Mutating an antibody Fv against a DUF6074 family protein

The target is a DUF6074 family protein from Methylobacteriaceae.

Target sequence: MAAILAFPLARRRGLIRKQGARLAEMPPREAEKHLAYLLRQQGEAMGRRGLDPAEIERQVAALETAVRCEIVRNLASYGGAA

Starting Fv, numbered sequentially along each chain: VH: EVQLQESGPSLVKPSQTLSLTCSVTGDSIADEFWSWIRKFPGNKLEYMGYISVHGYTNYHPSLKSRISITRDTSKNQHYLQLSSVTTEDTATYYCANFDLDYWGEGTLVTVSA VL: DIVLTQSPATLSVTPGDSVSLSCRASQSVRKYLHWYQQKSHESPRLLIKYASTLQSGIPSRFSGSGSGTDFTLSINSVETEDFGMYFCQQEYSDPVTFGGGTKLEIK

Every structure and every change in affinity described here comes from computational prediction, and none has been measured.

1. The first candidate carries heavy-chain F98W, in CDR-H3. In the starting design, F98 lies against target R29, E32 and K33, and its backbone forms a hydrogen bond with R29. Predicted affinity is lower with tryptophan. W98 keeps all of these contacts, so they do not explain the decline, though the site may suit the size and shape of phenylalanine better. The starting Fv remains the working design.

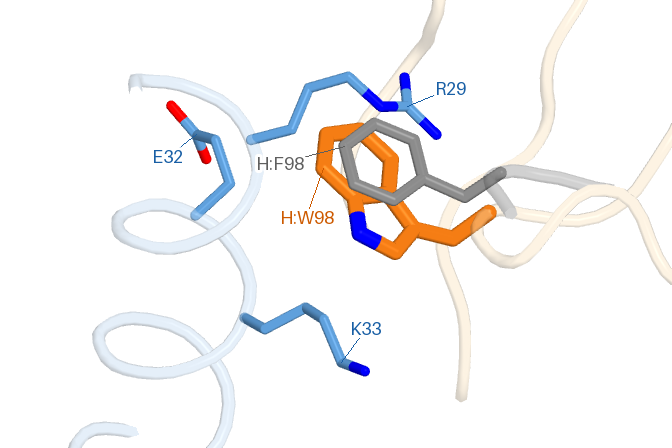
Heavy-chain F98W beside target R29, E32 and K33, with the old side chain in gray, the new one in orange and target residues in blue. Each close-up shows one of several predicted models, with close polar atoms joined by dashes; the discussion ignores those that don't recur across predictions.

2. Light-chain D94W replaces a CDR-L3 aspartate that only grazes target P28 and R29. Predicted affinity is much lower, and the mutation is dropped. The candidate yields no reliable bound structure, so its contacts cannot be read. One possibility is that a small, charged side chain suits this edge of the interface better than a bulky, hydrophobic one.

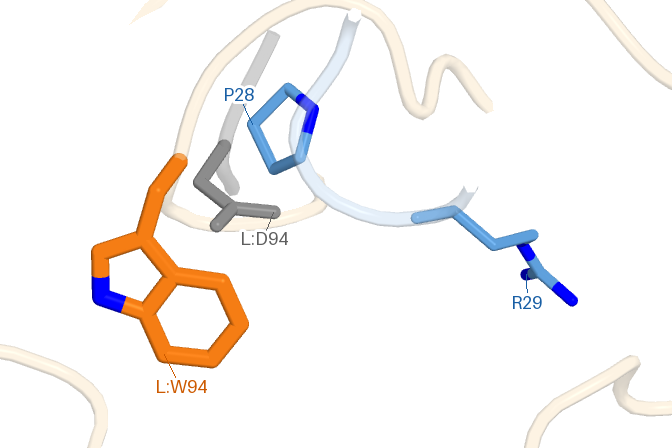
Light-chain D94W with target P28 and R29.

3. Heavy-chain S35I alters a CDR-H1 serine that has no consistent contact with the target. The candidate has lower predicted affinity, so serine stays. I35 just reaches target R29, and its larger, branched side chain may crowd neighboring residues while gaining little in return.

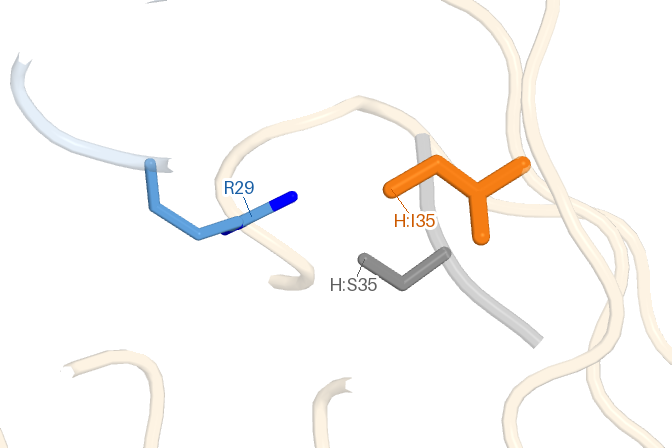
Heavy-chain S35I with target R29.

4. Heavy-chain F98Y adds a hydroxyl to the ring that rests on target R29, E32 and K33. Predicted affinity is far lower, and F98 is retained. No dependable binding arrangement emerges for this candidate. Together with the tryptophan result, this suggests a site with little tolerance for extra bulk or a polar group on the ring.

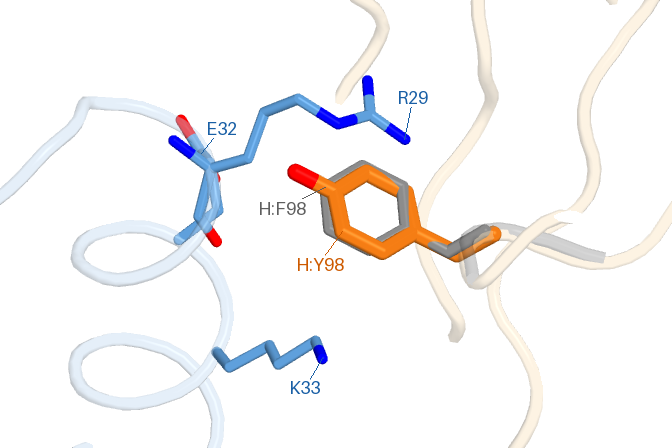
Heavy-chain F98Y superimposed on the working design's pose, with target R29, E32 and K33.

5. Heavy-chain Y50R replaces a CDR-H2 tyrosine that both lies against target E32 and forms a hydrogen bond with it. The result is a much lower predicted affinity, and the working design is unchanged. The Fv can no longer be placed on the target with confidence. Arginine could in principle pair with glutamate, but E32 seems better served by a rigid ring that holds a hydroxyl in position. Repulsion from nearby target R29 may also contribute.

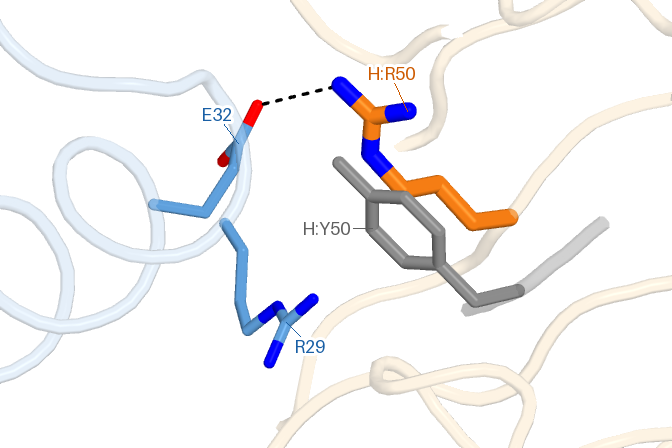
Heavy-chain Y50R with target R29 and E32.

6. Heavy-chain H54R changes a CDR-H2 histidine that sits against target L39 and V60. Predicted affinity is higher, and this candidate becomes the working design. R54 gives up L39 but stays against V60 and forms salt bridges with target E57 and E64. Arginine probably suits this spot because its hydrocarbon stem can cover a nonpolar surface while its charged tip reaches the acids beyond. The gain comes even though light-chain Y32 no longer packs against target E30, nor light-chain E91 against target R29.

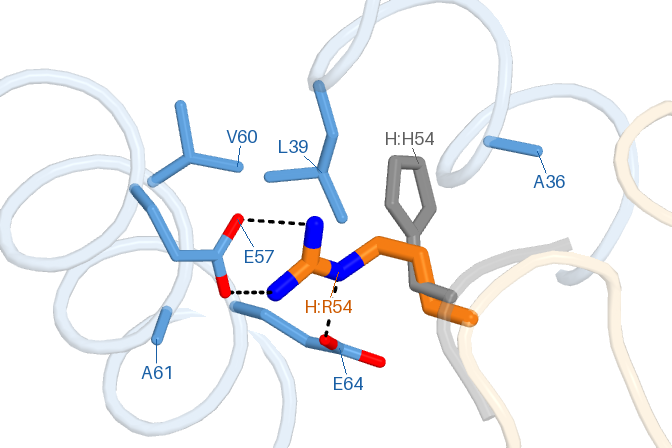
Heavy-chain H54R among target A36, L39, E57, V60, A61 and E64.

7. Light-chain D94W is now made alongside heavy-chain R54, in a design where D94 rests against target P28. Predicted affinity is lower, so aspartate stays. W94 only brushes P28, and the contacts around target R29 rearrange. Heavy-chain D99 gains a salt bridge to R29 and light-chain E91 packs against it, but heavy-chain Y47 loses its hydrogen bond to R29, and light-chain K49 now sits near that like charge. Light-chain Y92 also leaves target P27. The large ring appears to unsettle its surroundings without gaining a useful surface of its own.

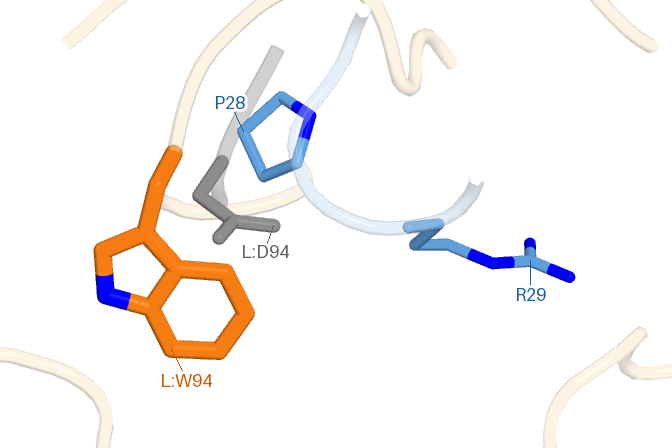
Light-chain D94W in the design carrying heavy-chain R54, with target P28 and R29.

8. Heavy-chain F98L removes the aromatic ring from a residue that, in the working design, contacts target R29 and K33 and makes a backbone hydrogen bond to R29. This candidate is lower in predicted affinity and is set aside. L98 still touches R29 but loses K33 and the hydrogen bond. Also gone are the links from heavy-chain Y47 and light-chain E91 to R29, and from light-chain Y92 to target P27. Hydrophobicity alone seems insufficient here: a flat ring of the right size may help hold R29 where its other partners can reach it.

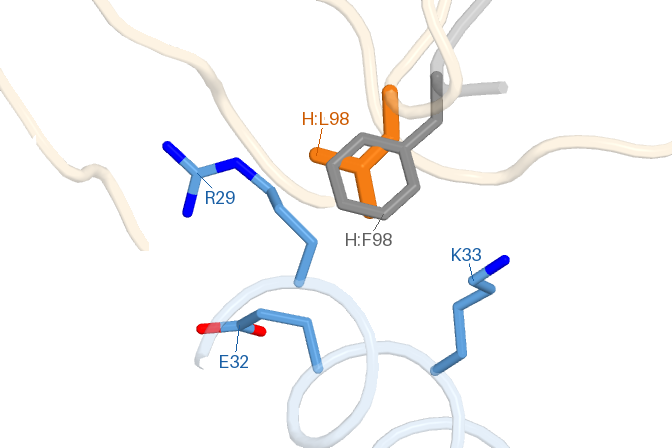
Heavy-chain F98L with target R29, E32 and K33.

9. Heavy-chain D31N neutralizes a CDR-H1 aspartate that makes no lasting contact with the target. Predicted affinity is essentially unchanged, and the mutation is not carried forward. N31 does not engage the target either, which probably explains why the charge matters so little.

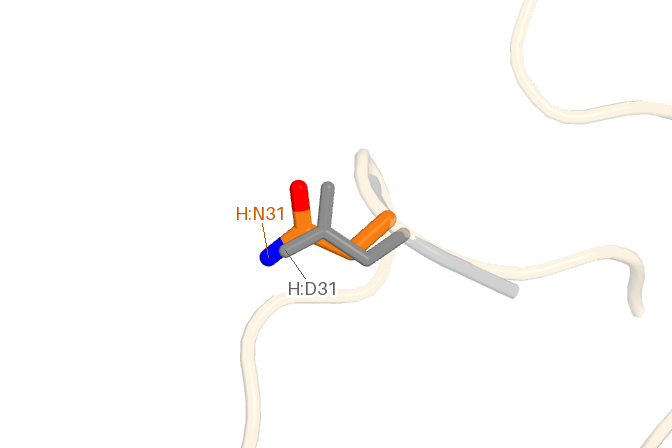
Heavy-chain D31N, with no target residue close enough to be drawn.

10. Light-chain D94L puts leucine in place of the aspartate lying against target P28. The prediction is for lower affinity, and D94 is kept. L94 still contacts P28, and light-chain E91 gains packing against target R29, so the contacts do not account for the result. Since leucine and tryptophan both fare poorly, aspartate may contribute through its charge near R29 or through the shape it gives the loop.

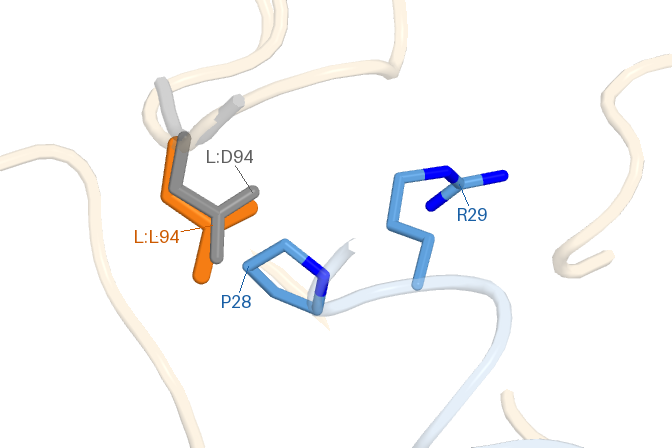
Light-chain D94L with target P28 and R29.

11. Heavy-chain F33M replaces a CDR-H1 phenylalanine that lies across target E32 and A36. Predicted affinity is higher, and M33 joins R54 in the working design. Methionine keeps the contact with E32 and trades A36 for target K33. Its flexible side chain may follow the hydrocarbon portions of these charged residues more closely than a rigid ring can.

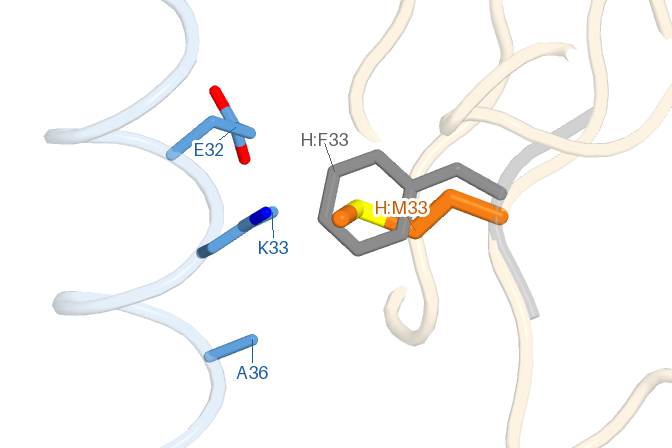
Heavy-chain F33M with target E32, K33 and A36.

12. Heavy-chain S52T adds a methyl group to a CDR-H2 serine in only glancing contact with target E32 and R68. Predicted affinity stays about level, and the working design keeps serine. T52 just touches E32 and makes no new bond, probably because its hydroxyl extends no farther than that of serine.

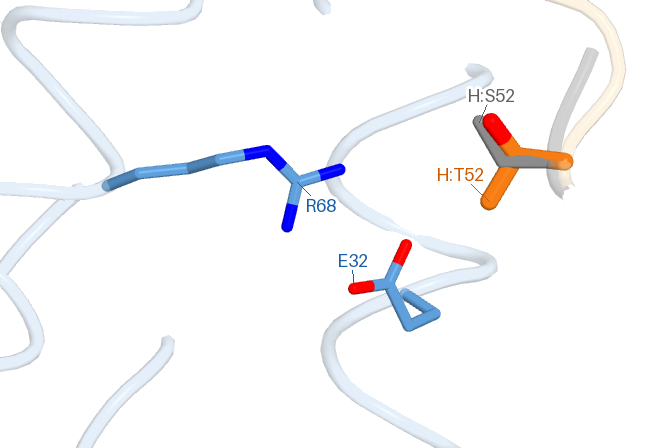
Heavy-chain S52T with target E32 and R68.

13. Light-chain D94W is made in the design carrying heavy-chain M33 and R54, where D94 still rests on target P28. Predicted affinity is far lower, and the mutation is discarded. W94 also packs against P28, so the contacts leave this large drop unexplained. Tryptophan is disfavored in each background tested, which suggests that the preference belongs to the position itself.

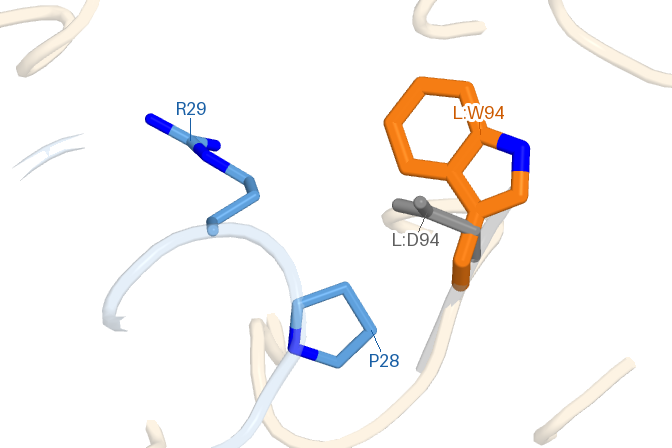
Light-chain D94W in the design carrying heavy-chain M33 and R54, with target P28 and R29.

14. Heavy-chain S52N substitutes an amide for the serine hydroxyl, at the position that skims target E32 and R68. The candidate shows higher predicted affinity and becomes the working design. N52 forms a hydrogen bond with target E64, probably because asparagine carries its donor group farther out than serine or threonine does. Meanwhile heavy-chain M33 loses contact with target K33, and heavy-chain R54 loses its salt bridge to target E57, so neither interaction appears essential.

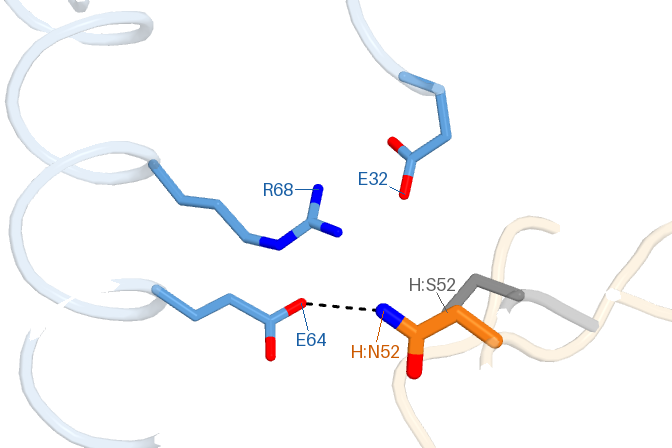
Heavy-chain S52N with target E32, E64 and R68.

15. Heavy-chain Y50K replaces the tyrosine that packs against target E32 and donates a hydrogen bond to it. Predicted affinity is much lower, and Y50 is retained. K50 still lies against E32, but the hydrogen bond is gone. Heavy-chain R54 and Y56 gain packing against target E64, and Y56 forms a hydrogen bond with target T65, yet these do not compensate. As with arginine, a flexible positive side chain seems a poor substitute for the ring and its well-placed hydroxyl.

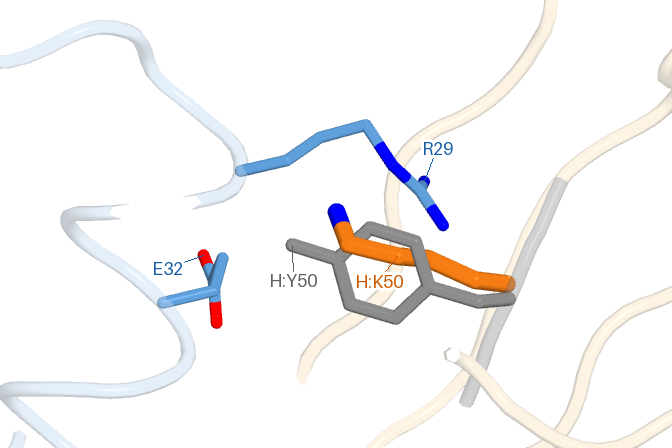
Heavy-chain Y50K with target R29 and E32.

The best design overall is candidate 14, which combines heavy-chain F33M, S52N and H54R. Its predicted affinity is far higher than that of the starting Fv, and its interface is modelled with confidence.

Final Fv: VH: EVQLQESGPSLVKPSQTLSLTCSVTGDSIADEMWSWIRKFPGNKLEYMGYINVRGYTNYHPSLKSRISITRDTSKNQHYLQLSSVTTEDTATYYCANFDLDYWGEGTLVTVSA VL: DIVLTQSPATLSVTPGDSVSLSCRASQSVRKYLHWYQQKSHESPRLLIKYASTLQSGIPSRFSGSGSGTDFTLSINSVETEDFGMYFCQQEYSDPVTFGGGTKLEIK

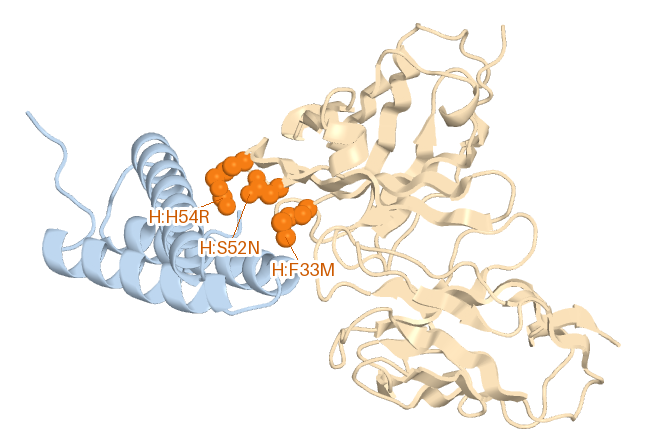
The final complex, with the target in pale blue, the Fv in pale orange and the side chains that differ from the start as orange spheres.

The predictions favor a binder that surrounds the helical target residues R29, E32 and K33. Heavy-chain position 98 touches each of them and does best as phenylalanine. At E32, the preferred partners are a hydrogen-bonding tyrosine at heavy-chain 50 and a flexible, nonpolar methionine at heavy-chain 33. R29 is also held by a hydrogen bond from heavy-chain Y47, a salt bridge from light-chain E91 and packing from light-chain V96, while K33 pairs with heavy-chain D99. Light-chain Y32 and Y92 cover target P27 in the adjoining loop, and Y32 also bonds to target E30. These supporting residues were not varied, so their importance is inferred from contacts alone.

A second patch, around target E64, favors side chains with reach and hydrogen-bond donors. Arginine at heavy-chain 54 lies across target L39, V60 and A61 and forms a salt bridge with E64, while asparagine at heavy-chain 52 adds a hydrogen bond to the same glutamate.

The predictions argue against tryptophan, tyrosine or leucine at heavy-chain 98, a positive charge in place of heavy-chain Y50, a bulkier isoleucine at heavy-chain 35, and large hydrophobic replacements for light-chain D94, which is best left as aspartate beside target P28.